The target is protein acetyllysine N-acetyltransferase from Romboutsia.

Target sequence: MYEIIANLIKESKKTTVITGDGISVGLQTINHKRKVDNQIYNGIHLTKLCNKDFDKSDNDFISYYRDIYKQISLNKPNRAHYIIEEWKNKKIIDLVITQNIDGYHGIKNVIELYGNINNFYCTNCKKKFNSKYYQKSYKCNNGKDNFKNKYTKCNGTLRPNIVLYGESPNHLELALFNIYKSDIVLIIGTEMSISPINKLPVMAKEVGAKLIAINKEPIESISNYIDYYIYGEDVIDVLEKLNNLIA

Starting minibinder: NIFKDKEIKKLLERLVKEMKKYRKNGDEKSAKEILKLLKEILRIIKKNGFFDNYDTAFDEFLELLREFKKDLK

Predicted structure:
Amino acid sequence: MYEIIANLIKESKKTTVITGDGISVGLQTINHKRKVDNQIYNGIHLTKLCNKDFDKSDNDFISYYRDIYKQISLNKPNRAHYIIEEWKNKKIIDLVITQNIDGYHGIKNVIELYGNINNFYCTNCKKKFNSKYYQKSYKCNNGKDNFKNKYTKCNGTLRPNIVLYGESPNHLELALFNIYKSDIVLIIGTEMSISPINKLPVMAKEVGAKLIAINKEPIESISNYIDYYIYGEDVIDVLEKLNNLIA
Amino acid sequence: NIFKDKEIKKLLERLVKEMKKYRKNGDEKSAKEILKLLKEILRIIKKNGFFDNYDTAFDEFLELLREFKKDLK
């Protein structure tokens, strides 16, 4: 199986990689799930706290996204992230689409469908801020005000550049176009249980792509579409073995 | 059901034609048109209230693509 998959990747003209939280082996990475989530933060269900309609000036909202950044900042990209980065730099793969918000893919032009925890913006004026600023203030400091007042600062509430429940994924049209261009889709470390990303491999299959799955567990949601797979092994170990055959 | 709308079917027909051109030639104009059509289709899906349930919208999108599958070859 390893040699077959390695040869398919080497011979591919256009390979797209889809990653999820399973690539973050040994990391404590927070993953936003759109289905049933019983997790609670400060007595609030995450399905409410992470909803697009939740008050972004609420102390629990602010605290939650500050804590996510802190947890992610205590960790580093792992060997799987570096192998995928190396494959991109060597043009072994052409594009990465990720469900993750950690920003650990060190790849220019990665498609981050659900956003990036390192980025924030003002809900009023859309000025961009980083997480370090958000640790200190949840208020915008932009000097422009489009009303007839003498204040030079916006003072709008900041929010994370993270897709909340009820919001659309980022760059979905770009993801769809690149999926349709692909002759191989490599699915790494994800159950493919969340819409709409779980439809992307199926769409690629409809136009002749081959689907390759690398995951700890079988990807049951799309199992009928998977052409080749490696299940039951650590994702880092699988990628190391494939890298030795490809490199 | 927005996928029974004549406008959506026309957009999908155009999309399939441009995808066929792109497969044949790799033409940059076809690539730009494909992206524009995809953006417009996704905008219509969002505007018609399928925002919270992409499963239904994408399943219908897949069925329409199967209808034009011979033109993708």

All structures here, and all verdicts on whether a mutation strengthens, weakens or preserves binding, come from computation rather than measurement.

## Step 1: L35M+K39V

What does L35M+K39V, in the binder's second helix, do to the starting design? The pair is predicted to be damaging. It makes one hydrophobic side chain more flexible and removes a positive charge, but neither version can be placed reliably on the target, so contacts offer no explanation. The starting sequence remains the working design.

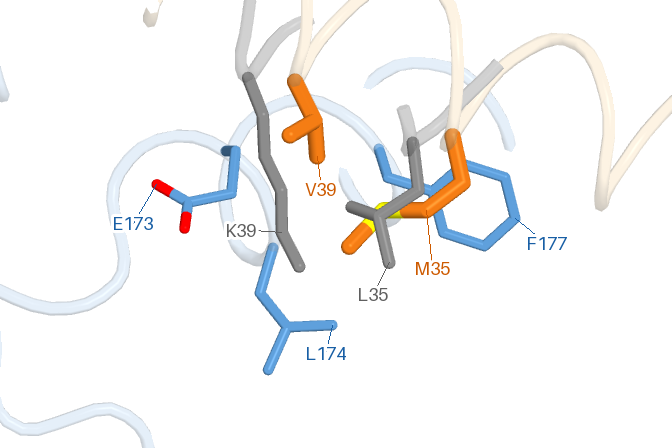
L35M+K39V near target E173, L174 and F177, with old side chains in gray, new ones in orange and target residues in blue. Each close-up shows one of several predicted models, with close polar atoms joined by dashes; the text counts only contacts that most of the models share.

## Step 2: L38I+F58Y

How does the binder fare with L38I+F58Y, in helices 2 and 3? It is predicted to bind worse, and both mutations are dropped. Its position on the target stays uncertain, and the effect of branching nearer the backbone at 38 cannot be separated from that of the new hydroxyl at 58.

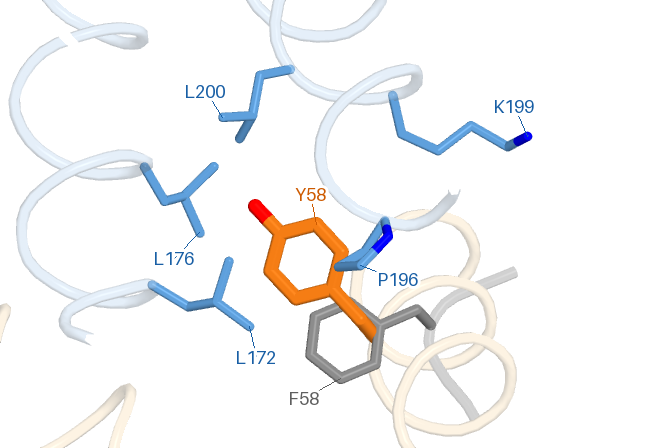
F58Y near target L172, L176, P196 and K199, with the old binder overlaid on the new pose.

## Step 3: F58I

What if F58I replaces the ring with a smaller aliphatic side chain? The mutation is predicted to be tolerated, with no clear gain, and is not kept. Since neither design docks convincingly, this says little about what position 58 needs in a formed interface.

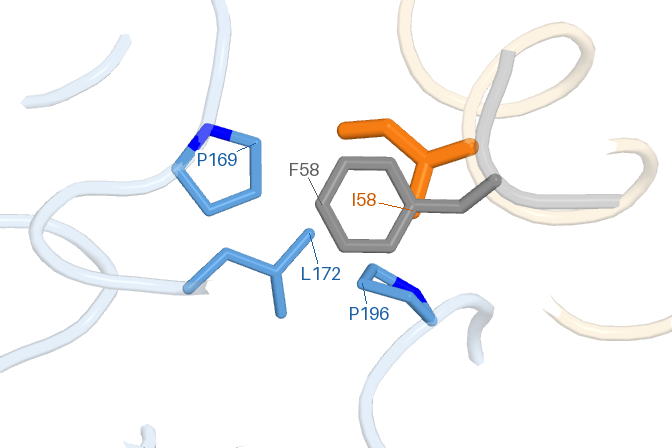
F58I near target P169, L172 and P196, with the old binder superimposed on the new pose.

## Step 4: F51Y

Does F51Y, which adds a hydroxyl in a binder loop, make a difference? Predicted binding is about the same. There are still no trustworthy contacts to compare, and the working design keeps F51.

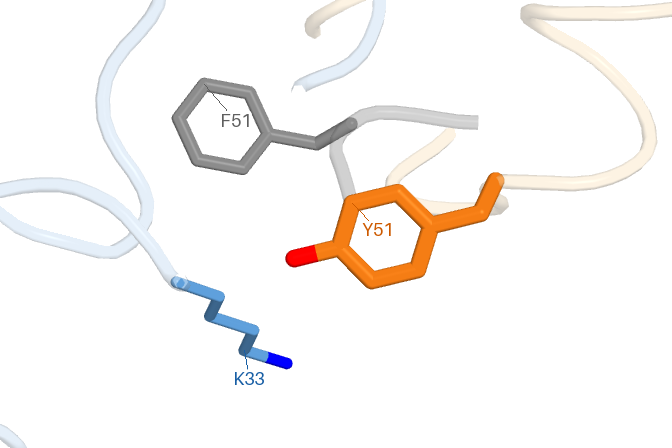
F51Y and target K33, with the old binder aligned to the new pose.

## Step 5: K39R

What comes of K39R, one positive side chain for another in helix 2? It outperforms the starting sequence in silico and becomes the working design. The binder now takes up a well-defined position, with R39 lying against target E173 and forming a salt bridge to it. Lysine carries the same charge, so the benefit probably comes from arginine's longer reach and flat guanidinium group, which pairs well with a carboxylate.

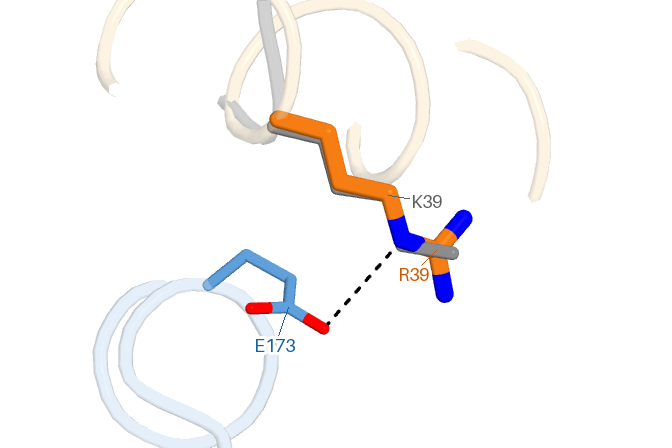
K39R beside target E173.

## Step 6: L42F

How does L42F, one turn further along helix 2, compare? It is predicted to be damaging, so L42 stays. The leucine nestles against target L172, E173 and L176, whereas the phenylalanine variant has no dependable placement. A larger, rigid ring may fit poorly against this stretch of target helix.

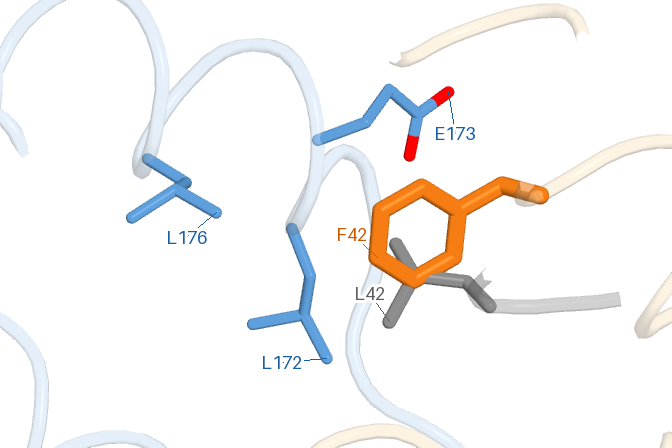
L42F with target L172, E173 and L176.

## Step 7: F50Q+F58Y

What happens when F50Q+F58Y makes two binder positions more polar? The variant underperforms in silico and is set aside. Loop residue F50 has no consistent contact with the target, while F58 sits among target L172, L176, P196, K199 and M203. With both mutated, the docking becomes uncertain. The contacts point toward position 58, though this pair alone cannot assign the blame.

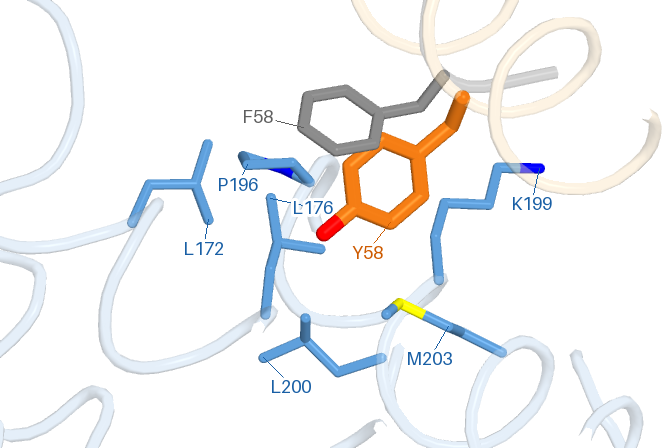
F58Y among target L172, L176, P196, K199 and M203.

## Step 8: L35N

What is the effect of L35N, which puts a small amide on helix 2? The binder is predicted to bind worse, and L35 is retained. The leucine touches target E173, L174 and F177, but with asparagine no clear binding mode emerges. A polar amide is probably a poor partner for the target's leucine and aromatic ring.

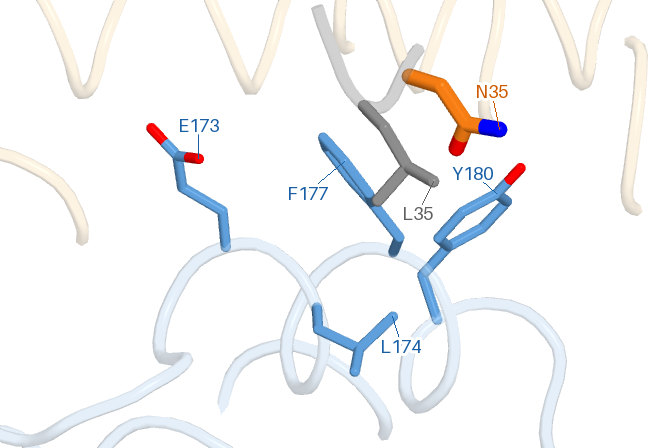
L35N near target E173, L174, F177 and Y180.

## Step 9: F58Y

How does F58Y behave by itself? It is predicted to be damaging without any second mutation. F58 occupies the largely nonpolar patch formed by target L172, L176, P196, K199 and M203, and tyrosine leaves the binder's placement in doubt. Burying a hydroxyl without a good hydrogen-bond partner is a plausible cause, consistent with both earlier pairs containing F58Y. The working design keeps phenylalanine.

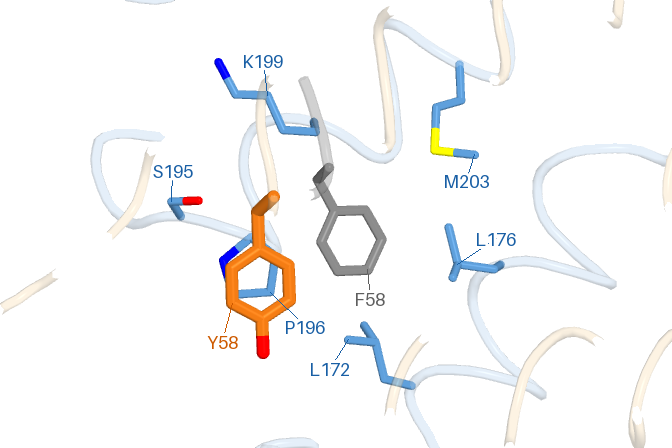
F58Y with target L172, L176, S195, P196, K199 and M203.

## Step 10: R39Q

What follows when R39Q makes this position neutral but still polar? The design is predicted to bind worse, so arginine stays. The arrangement that pairs R39 with target E173 gives way to an uncertain one. Glutamine can donate hydrogen bonds, but it is shorter and uncharged, and likely cannot substitute for the salt bridge.

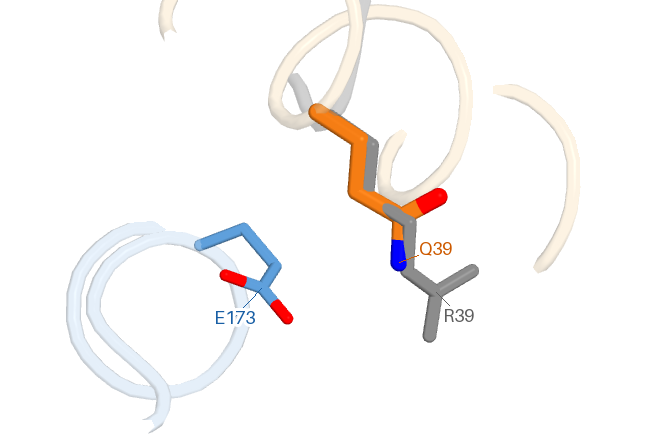
R39Q beside target E173.

## Step 11: R39Y

And R39Y, with an aromatic ring at the same position? It underperforms in silico by a wide margin and is discarded. Tyrosine cannot make arginine's salt bridge to target E173, and the binder again lacks a reliable position. Together, the variants at 39 suggest that both charge and shape matter, though the contacts do not show why tyrosine costs so much.

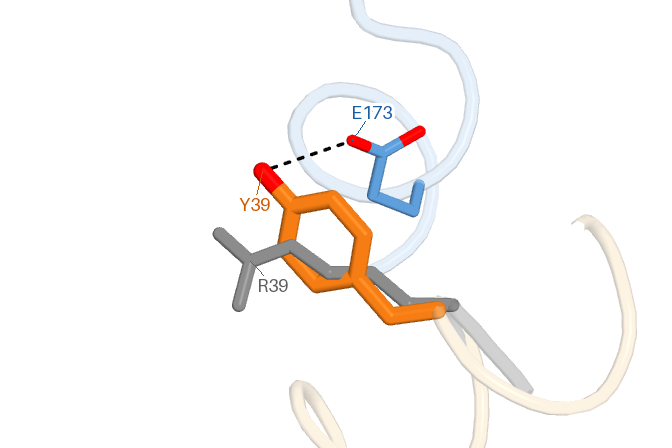
R39Y next to target E173.

## Step 12: Y54S

What does Y54S do by keeping a hydroxyl but removing the ring in helix 3? It is predicted to be damaging and is not adopted. Y54 hydrogen-bonds to target S168 and rests against both S168 and P169, while the serine variant cannot be placed with confidence. Serine is presumably too short to reach this target loop in the same way.

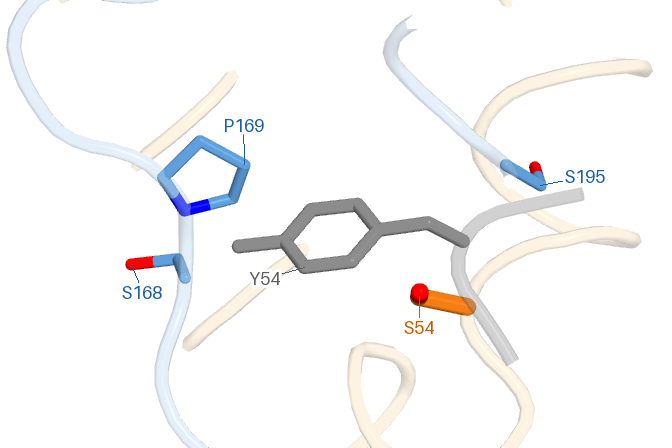
Y54S near target S168, P169 and S195.

## Step 13: M19Y

How does the binder respond to M19Y in helix 1? The mutation is predicted to be tolerated, leaving binding about level. M19 leans on target Y180 and hydrogen-bonds to it through its own backbone, whereas Y19 meets target F177.

Elsewhere, binder L72 gains contact with target Y180, and binder K73 reaches target V207 and hydrogen-bonds to the backbone of S182. Binder Y54, however, loses its packing against target S168 and P169. The gains and losses may cancel, and M19 stays.

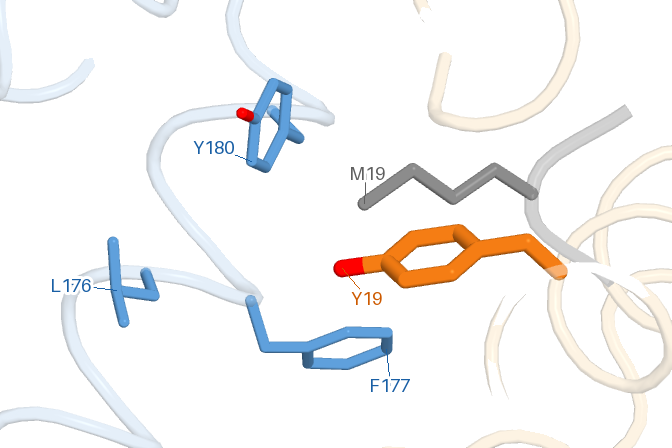
M19Y with target L176, F177 and Y180.

## Step 14: L62F

What results from L62F, which enlarges a hydrophobic side chain on helix 3? The variant is predicted to bind far better and becomes the working design. Leucine touches only target M203, while phenylalanine spans K199, V202 and M203. The ring probably covers nonpolar surface that leucine leaves open, including the hydrocarbon part of the target lysine.

Other contacts shift too. Binder D55 trades a hydrogen bond to target S195 for a salt bridge with target K33, and binder L72 settles against target Y180, hydrogen-bonding to it through the binder backbone.

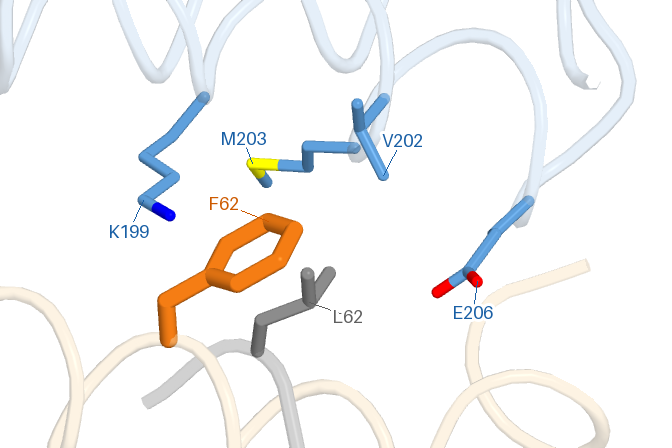
L62F with target K199, V202, M203 and E206.

## Step 15: D55N+R66M

What happens when D55N+R66M removes two charges from helix 3? The pair is predicted to be strongly advantageous, and both mutations join the working design. N55 gives up the aspartate's salt bridge with target K33, stays against target S195 and gains a hydrogen bond to that residue's backbone. M66 loses the arginine's salt bridge with target E206 and hydrogen bond to target Y225, but still touches E206 and adds target M203. Binder D59 also loses its salt bridge with target K199.

Exposed salt bridges often contribute little, so a backbone hydrogen bond and more nonpolar contact may outweigh them. Neither mutation is tested alone, so the credit belongs to the pair.

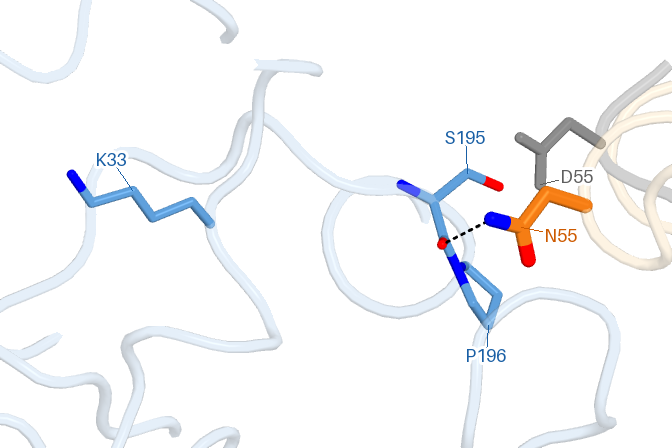
D55N near target K33, S195 and P196.

## Step 16: K73Y

How does K73Y, at the binder's C-terminus, fare? It underperforms in silico, and K73 remains. The lysine contacts target V207, and tyrosine extends this to G208. However, binder R23 loses both its packing against target Y180 and its hydrogen bond to that residue's backbone, and binder K69 no longer lies against target E206. These losses appear to outweigh the local gain.

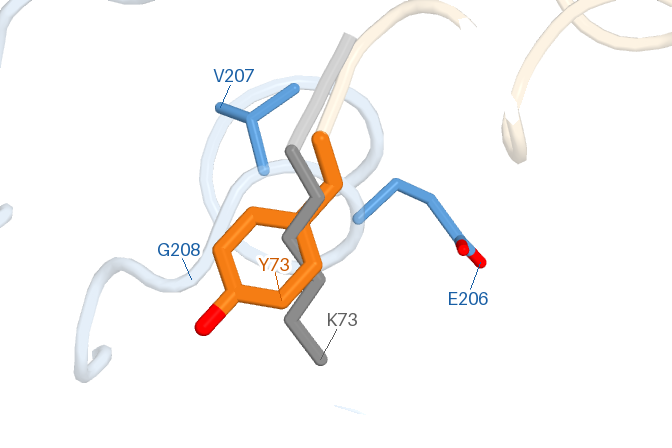
K73Y near target E206, V207 and G208.

## Step 17: D59E+L72R

What does D59E+L72R do in helix 3? The variant is predicted to bind far worse and is rejected. In the working design, D59 hydrogen-bonds to target S195, and L72 holds target Y180 through packing and a backbone hydrogen bond. After mutation, no convincing complex emerges. The longer acid may misalign with S195, or arginine may suit Y180 less well than leucine, but the two effects cannot be separated.

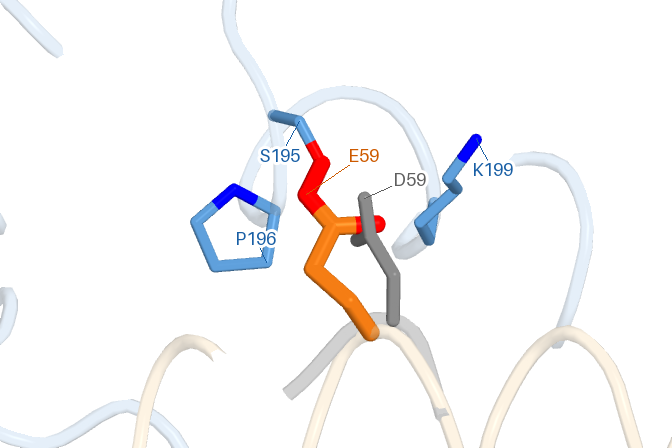
D59E near target S195, P196 and K199.

## What the predictions favor

The best design overall comes from step 15. It carries K39R+D55N+L62F+R66M and is predicted to bind far better than the start, with a confidently modelled interface.

Final sequence: NIFKDKEIKKLLERLVKEMKKYRKNGDEKSAKEILKLLREILRIIKKNGFFDNYNTAFDEFFELLMEFKKDLK

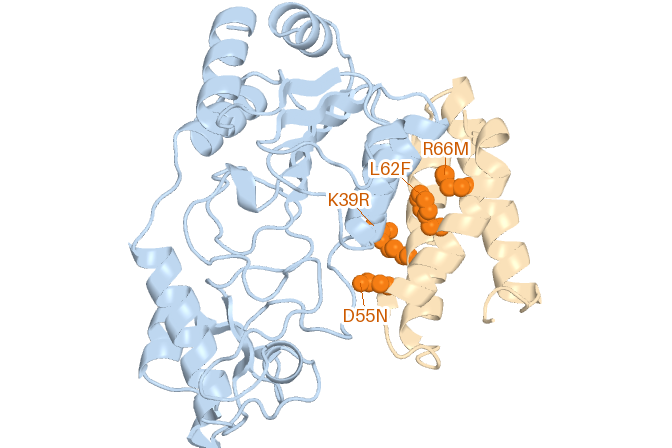
The final complex, with the target in pale blue, the binder in pale orange and the side chains changed by K39R+D55N+L62F+R66M as orange spheres.

The predictions favor a broad hydrophobic face against the target helices carrying L172 to K181 and P196 to V207. On binder helix 2, that means leucines at 35, 38 and 42, with A31 and I34 against target F177. Arginine is preferred at 39, against target E173, although the final model retains their contact without the salt bridge. On helix 3, phenylalanines at 58 and 62 cover the patch around target L172, L176, P196, K199, V202 and M203, and N55 with M66 is favored over the original charged pair.

Around this core, binder Y54 supplies a ring for the target loop at S168 and P169, binder N55 and D59 hydrogen-bond to target S195, and binder K69 forms a salt bridge with target E206. Binder M19, R23 and L72 gather around target Y180.

The predictions argue against asparagine at binder position 35, glutamine or tyrosine at 39, phenylalanine at 42, serine at 54, tyrosine at 58 or 73, and the pair D59E+L72R. Added bulk is favored only in the right setting: the same leucine-to-phenylalanine mutation is predicted to be damaging at 42 and strongly advantageous at 62.